Designing a minibinder for a Bacillales endonuclease/exonuclease/phosphatase family protein

The target is a Bacillales protein of the endonuclease/exonuclease/phosphatase family, or possibly one domain of it.

Target sequence: MEPNIGDTKRREYGTAIISKYPIIKATNTFLTSVGEQRGLLHATVNVKGYHVQVYNTHLGLDEASRTTQIEEIITESNKFEGPSVLMGDFNTTPETAEIQKLLTGSKFIDSFSGIEAPYTFPVPNPIKQIDYIFTSDFINIANQRVLFTEASDHLPIITTIELSKVKTVSYQGTVFYLFWMI

Starting binder, 70 residues: MDLIPGVDKEGNLFVANGFDDDDGKPEIIALSNFTKESLEKVLEVLIEDTKDEYDKEFLRKAIKILKKIL

The two are predicted to dock like this:
């Protein structure tokens, strides 16, 4: 019942969204989980008048959980029609059924789909793409990078975007995603 | 720059500039599976990768705020 103050400062890991532009709405939605409770972190960001929906997640370790969680993410993200970015550690690779369900059943595309071997895990010798930045309509992809560092067992990934379909003038932005596990 | 932190009941962090006063490129960072130490290390890598001094200052301020919350 009482909060354990000594333990709260020793968080093992967490999720975050950090923005140079105002966050005008922020929520966390629980995803159906086995074991560790997973969530979908959602921020509406005001990028110079554009409301960009930003999602961050860390999916479960088993296929059945990830499949259900992806269905829930599709349902939640479909509540908004403008530009959306879905980022996270999806714990699986692009060819799997659950990632293909996302790609075929939603507005999202993999911003790294044209990049050869965009592996993020494990550091220092990555062999799997399990971290993603997905983008929706209204977003043009301008650049993609995988940053090498040993600061984490996952490599950070960066996607540079432009918000082009809802404006008379192209607007260029940068969105990036960092995942790691200690 | 006026950063506004938020923490939900599950310990998820939201940190944003409260005003649209940035003339640089937009930068949105999503983090998962971080600890206090790994967060600092990765954000320092991003600072080194970033060319714009305003963007670097944003990241430095974000680190300071996050270290106090965590």
């Amino acid at each position: 019942m009482e909060p354990n103050i000594g333990d709260t400062k020793r968080r093992e890991y967490g999720t975050a969204i950090i923005s140079k532009y105002p966050i005008i709405k922020a929520t966390n939605t629980f995803l159906t989980s086995v074991g560790e409770q997973r969530g979908l972190l959602h921020a509406t960001v005001n990028v110079k008048g554009y409301h960009v929906q930003v999602y961050n997640t860390h999916l479960g370790l088993d296929e059945a959980s990830r499949t259900t969680q992806i269905e829930e993410i599709i349902t939640e993200s479909n509540k908004f029609e403008g530009p959306s970015v879905l980022m996270g550690d999806f714990n699986t690779t692009p060819e799997t059924a659950e990632i293909q369900k996302l790609l075929t059943g939603s507005k999202f595309i993999d911003s790294f789909s044209g990049i050869e071997a965009p592996y993020t895990f494990p550091v220092p010798n990555p062999i799997k793409q399990i971290d993603y930045i997905f983008t929706s309509d209204f977003i043009n992809i301008a650049n993609q990078r995988v940053l090498f560092t040993e600061a984490s067992d996952h490599l950070p990934i960066i996607t540079t975007i432009e918000l082009s379909k809802v404006k008379t003038v192209s607007y260029q932005g940068t969105v990036f995603y960092l995942f790691w596990m200690i | 720059m006026d950063l506004i932190p938020g923490v939900d009941k599950e310990g998820n962090l939201f940190v944003a500039n409260g005003f649209d006063d940035d003339d640089g490129k937009p930068e949105i960072i999503a983090l998962s599976n971080f600890t206090k130490e790994s967060l600092e290390k990765v954000l320092e890598v991003l600072i080194e990768d970033t060319k714009d001094e305003y963007d670097k200052e944003f990241l430095r301020k974000a680190i300071k705020i996050l270290k106090k919350i965590l």

The site centres on the target's strand from G14 to S19 and the loop from K20 to I23. Two binder strands pair with this stretch through backbone hydrogen bonds, while two helices lie alongside. All structures here are computed, and each change's effect is inferred from those predictions rather than measured. Every candidate alters the best binder so far, called the parent sequence.

The first candidate is L70Y, at the binder's tip, where leucine has no steady contact with the target. Does L70Y leave predicted binding unchanged?

Result: Yes, essentially. The tyrosine rests against target Y13 and hydrogen bonds to the backbone of target E12 and Y13. Contacts from a chain end may be too mobile to add much. The parent sequence stays.

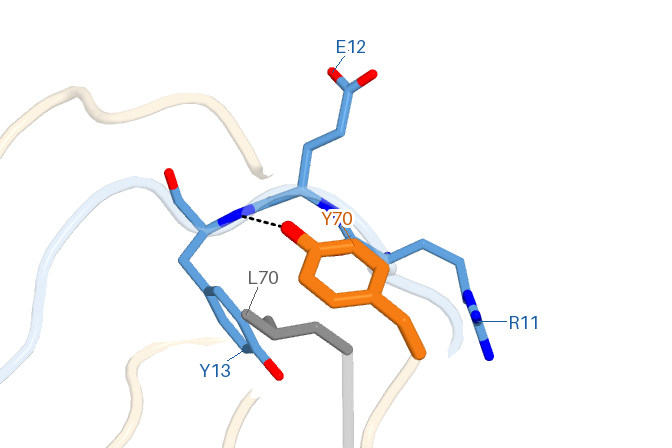
L70Y beside target R11, E12 and Y13, with the old side chain gray, the new one orange and target residues blue. These views use one predicted model apiece and draw its polar contacts as dashes; the text follows the consensus of the predictions, so the two can differ.

The next candidate combines F14E and A16Y in the binder's second strand. F14 nestles among target I17, I23, A26, L41 and A43, and binder A16 meets target P22 and I23. What is the computed verdict on the pair?

Result: Detrimental. Neither new residue holds a steady contact, the binder shifts, and backbone pairing with target I17 is lost. A charge in a greasy pocket and a ring in an alanine-sized space could each be responsible. Both are dropped.

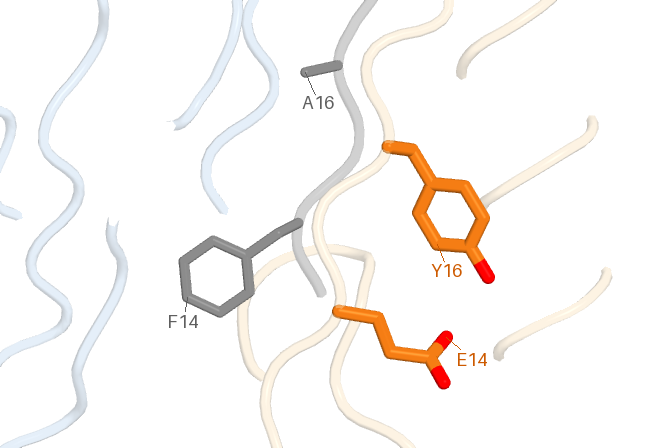
F14E and A16Y, with the old binder laid onto the new pose and no target residue close enough to draw.

Binder L31, in the third strand, touches target A16 and makes backbone hydrogen bonds to target A16 and N56. After L31Y, is the target predicted to be bound more or less avidly?

Result: More avidly, it seems. The backbone bonds survive, and the ring reaches I182 at the end of the target chain. Binder S32 also gains a hydrogen bond to the backbone of target D89. The added reach may explain the gain, and L31Y enters the parent sequence.

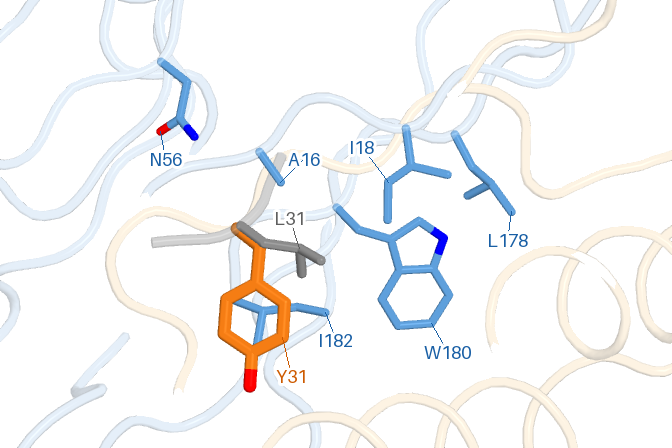
L31Y among target A16, I18, N56, L178, W180 and I182.

F58, on the binder's second helix, covers target I18, S19 and K20. Is the F58N variant predicted to strengthen or weaken binding?

Result: Predicted to weaken it greatly. Asparagine makes no steady contact, and binder I28 loses its backbone pairing with target L178. A small polar group probably cannot replace the ring as a cover for this largely nonpolar surface. F58 stays.

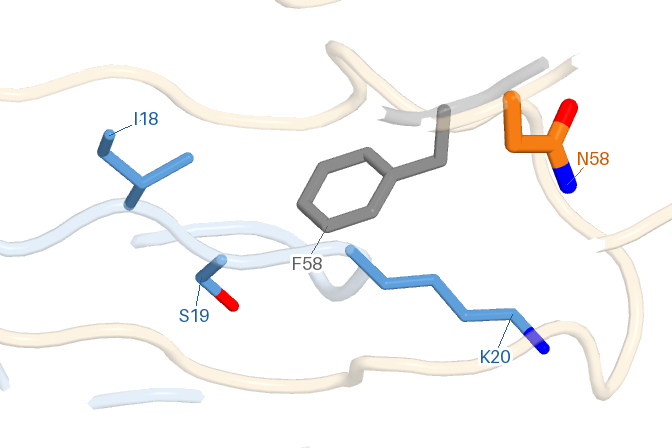
F58N beside target I18, S19 and K20.

E27, in the binder's third strand, pairs with the backbone of target K20, hydrogen bonds to target Y21, and touches both that tyrosine and target Y177. Does E27F leave predicted binding unchanged?

Result: No, it goes up. Phenylalanine keeps the backbone pairing and lies against target K20, L178 and W180, while binder P26 pairs with target L178. These hydrophobic neighbours, including the lysine's carbon chain, likely suit a ring better than a carboxylate. E27F is carried forward.

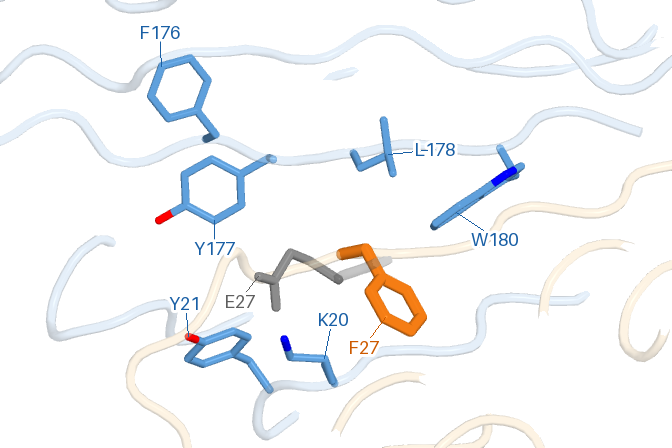
E27F among target K20, Y21, F176, Y177, L178 and W180.

L43, on the binder's first helix, only grazes target I18. What is the computed verdict on L43N?

Result: Strongly detrimental. Asparagine has no steady contact, and binder P26 switches its backbone pairing from target L178 to Y177. So faint an original contact hardly explains the loss; leucine may instead support the binder's own core. L43 is retained.

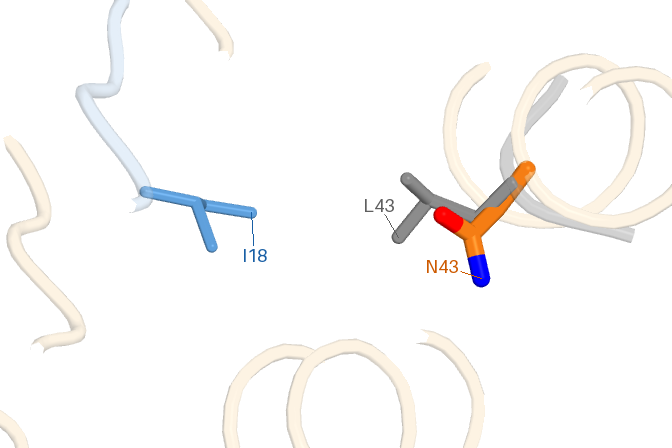
L43N near target I18.

Another candidate joins A16I with S32I. Binder A16 touches target P22 and I23. S32, in the third strand, sits against target H58 and G88 and hydrogen bonds with target H58, D89 and I182. After both changes, is the modelled binding more or less avid?

Result: Far less avid, it seems. The binder shifts, both isoleucines merely brush the target, and the serine's hydrogen bonds disappear. Branched side chains may crowd either position, but their effects cannot be separated. Neither is kept.

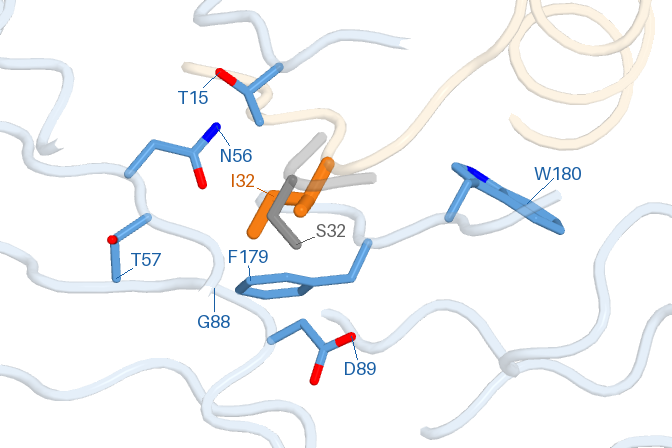
S32I with target T15, N56, G88, D89, F179 and W180 nearby.

E10, in a binder loop, leans on target F30. Is the E10D variant predicted to strengthen or weaken binding?

Result: Neither; predicted binding stays about the same. Aspartate still reaches target F30 and adds a hydrogen bond to target N28, while a few contacts elsewhere lapse. This edge of the site appears to accept either acid. The parent sequence keeps E10.

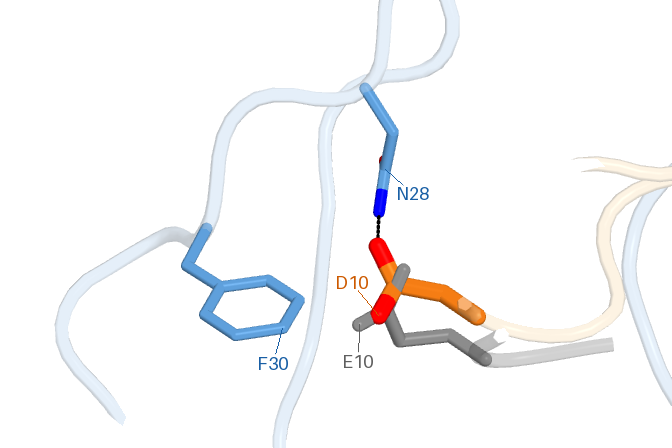
E10D beside target N28 and F30.

D20, in the loop between the binder's pairing strands, touches target Y21 and holds target K48 through a salt bridge and a hydrogen bond to its backbone. Does D20L leave predicted binding unchanged?

Result: No, it goes down. Leucine settles against target Y21, P22 and N46 but lets go of K48. The new nonpolar contact apparently does not repay the lost polar ones, so D20 stays.

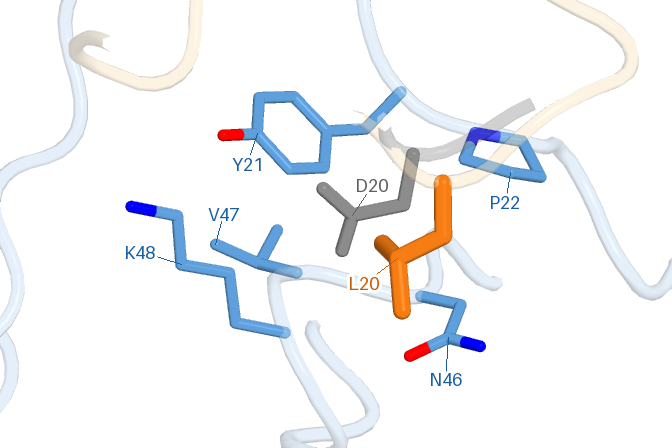
D20L among target Y21, P22, N46, V47 and K48.

L13, in the binder's second strand, pairs with the backbone of target T15 and I17 and touches target A16. What is the computed verdict on L13K?

Result: Strongly detrimental. The pose shifts, and lysine meets target R11, keeping the bond to target T15 but not to I17. Binder F14 also loses target I17. A charge probably sits poorly where leucine helps seat the strand. The change is discarded.

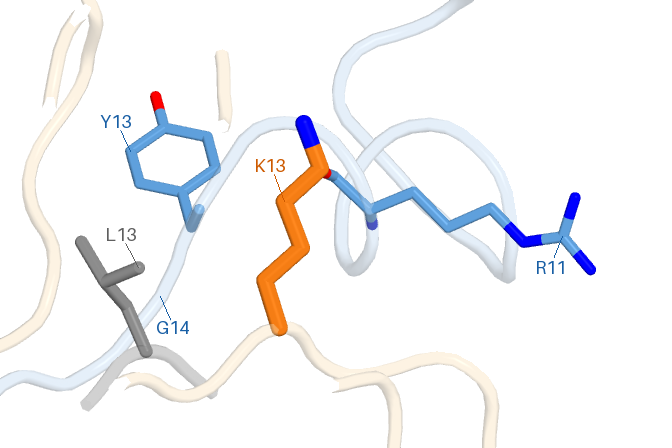
L13K near target R11, Y13 and G14, with the old binder laid onto the new pose.

K25I and P26Q come together in the loop before the binder's third strand. K25 bonds through its backbone to target K20 and touches target F176. P26 contacts target Y21, V47 and Y177 and pairs with target L178. After these changes, is the modelled binding more or less avid?

Result: Less avid, it seems. Isoleucine keeps the K20 bond and meets target Y177, with which glutamine now pairs. Binder F27 loses target L178 and W180. The altered pairing may be the cost, though neither change can be singled out. Both are dropped.

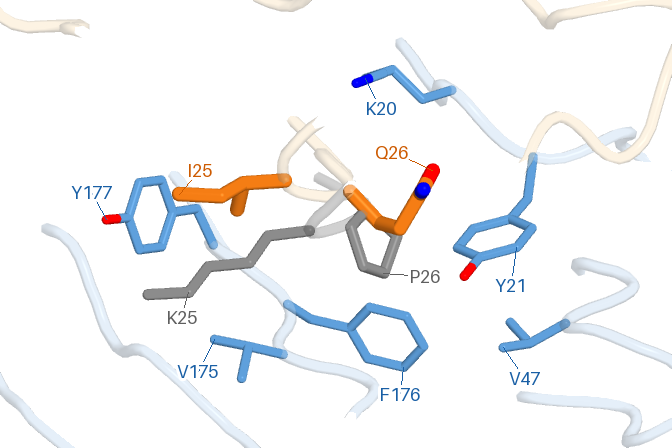
K25I and P26Q beside target K20, Y21, V47, F176 and Y177.

The next candidate is A16R alone, replacing the binder methyl group that meets target P22 and I23. Is this variant predicted to strengthen or weaken binding?

Result: Predicted to weaken it greatly. Arginine touches target I23 and hydrogen bonds to its backbone, but loses P22. Limited room is a plausible reason, consistent with the paired candidates that put tyrosine or isoleucine here. Alanine stays.

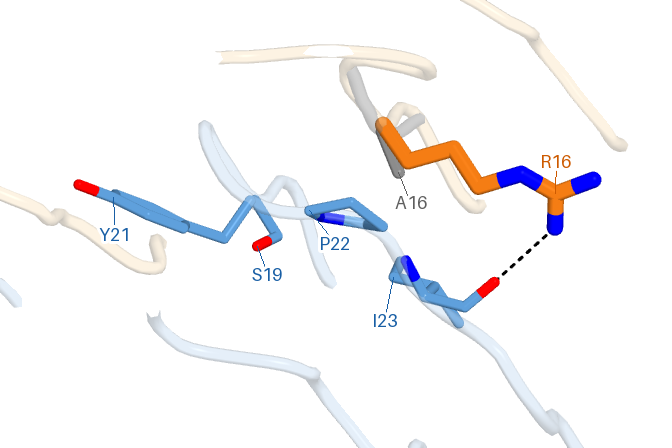
A16R against target S19, Y21, P22 and I23.

V45, on the binder's first helix, rests on target L147 and T149. Does V45L leave predicted binding unchanged?

Result: Yes, roughly. Leucine meets the same residues, while binder D49 loses its packing against target L147. Either aliphatic side chain seems adequate, and the parent sequence keeps valine.

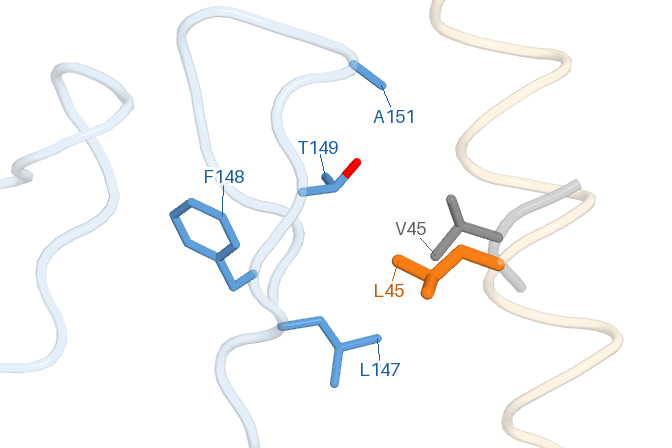
V45L beside target L147, F148, T149 and A151.

V42, on the same binder helix, touches target A151 and I182. What is the computed verdict on V42Y?

Result: Neutral. Tyrosine spreads across target T149, S152, P156 and M181 and hydrogen bonds to the backbone of target H154. Losses elsewhere, including binder F27's contact with target W180, may offset this. V42 is retained.

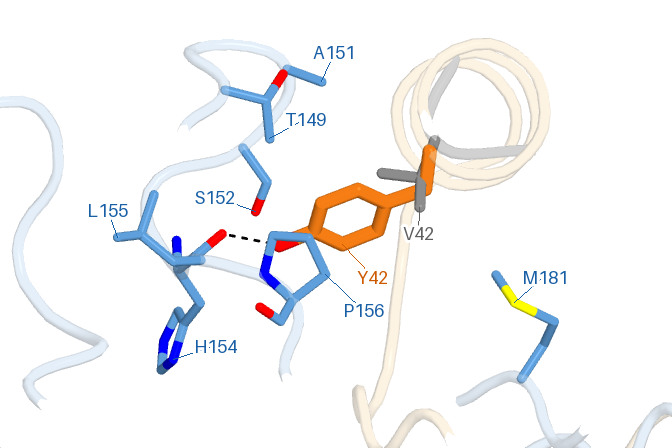
V42Y among target T149, S152, H154, P156 and M181.

Another candidate combines Y31L, restoring the starting leucine, with D55A. Binder Y31 touches target I182 and bonds through its backbone to target A16 and N56. D55, on the second helix, forms a salt bridge with target K20. After both changes, is the modelled binding more or less avid?

Result: Far more avid, it seems. Leucine keeps the backbone bonds and regains its packing with target A16, while alanine makes no steady contact. Target K20 now hydrogen bonds to the backbone of binder D21, D23 and G24. Removing the salt bridge may free the lysine to settle into this loop, but D55A is not tested alone, and leucine may suit the parent better now that F27 is present. Both changes are carried forward.

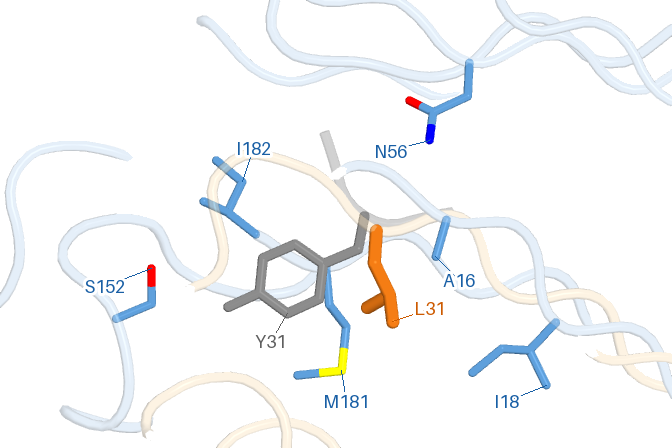
Y31L among target A16, I18, N56, S152, M181 and I182.

L13I and N17K both alter the binder's second strand. L13 pairs with target T15 and I17 and touches target A16; N17 pairs with target S19 and touches target K20. Is this variant predicted to strengthen or weaken binding?

Result: Predicted to weaken it. Both new residues preserve those contacts, but binder D21 and G24 lose their bonds to target K20, which forms a salt bridge with binder D20. An extra positive charge might unsettle the loop, though the isoleucine could also be responsible. Neither is kept.

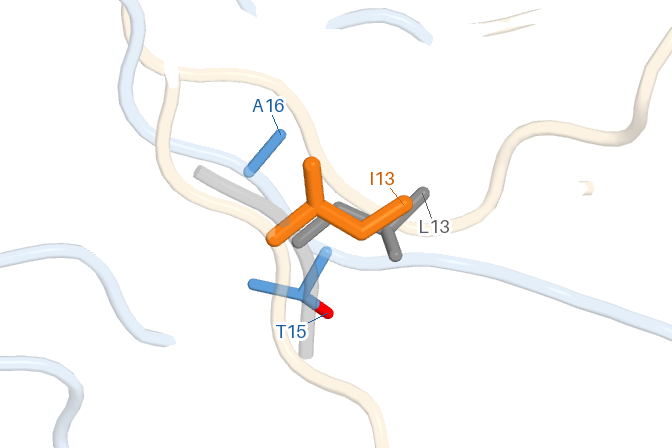
L13I beside target T15 and A16.

The next candidate is N17P, replacing the binder asparagine that pairs with target S19 and touches target K20. Does N17P leave predicted binding unchanged?

Result: Yes, about unchanged. Proline, which has no backbone NH, loses the S19 pairing but lies against target K20 and Y21, perhaps compensating. Binder D20 again bridges to target K20, so that switch alone need not be costly. The parent sequence stays.

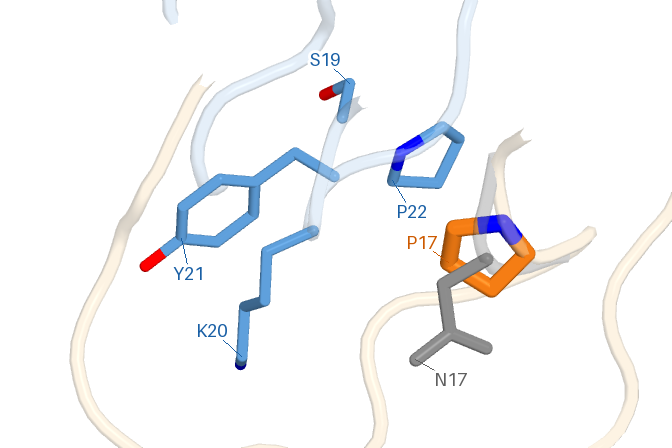
N17P beside target S19, K20, Y21 and P22.

The best design overall comes from the Y31L and D55A candidate and differs from the start only by E27F and D55A. Its modelled interface is confident, and it is predicted to bind far better than the starting binder.

Final sequence: MDLIPGVDKEGNLFVANGFDDDDGKPFIIALSNFTKESLEKVLEVLIEDTKDEYAKEFLRKAIKILKKIL

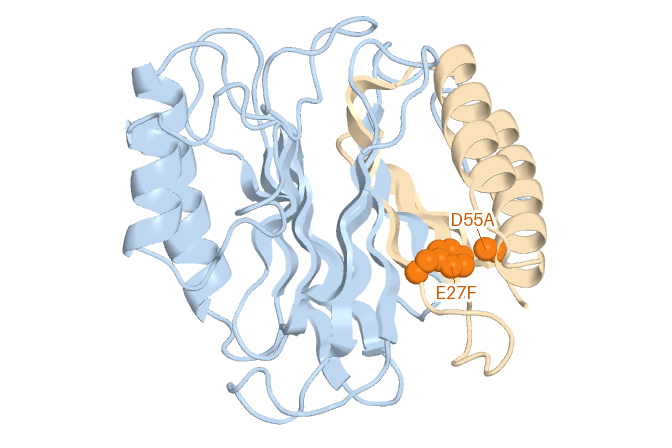
The final complex, with the target pale blue, the binder pale orange and the side chains that differ from the start as orange spheres.

What does this target want from a binder? The predictions favor extensive backbone pairing. Binder residues 13 to 17 and 27 to 33 follow the target's stretch from G14 to K20, and binder I28, A30 and S32 also pair with target Y177, F179 and M181. Around these strands they favor hydrophobic side chains: leucine at binder position 13, a ring at 14 for the pocket around target I17 and L41, another at 58 over target I18, and leucine at 43. Position 16 looks best kept small, and position 27 does better with phenylalanine than glutamate.

Near target K20 and K48, the predictions favor an acid at binder position 20 for K48 and loop backbone available to K20, an arrangement seen with alanine at 55 and leucine at 31. Positions 10, 42, 45 and 70 tolerate the substitutions tried, but their extra contacts bring no clear predicted gain. The models argue against bulk at 16, lysine at 13, asparagine at 43 or 58, and replacing the acid at 20 with leucine.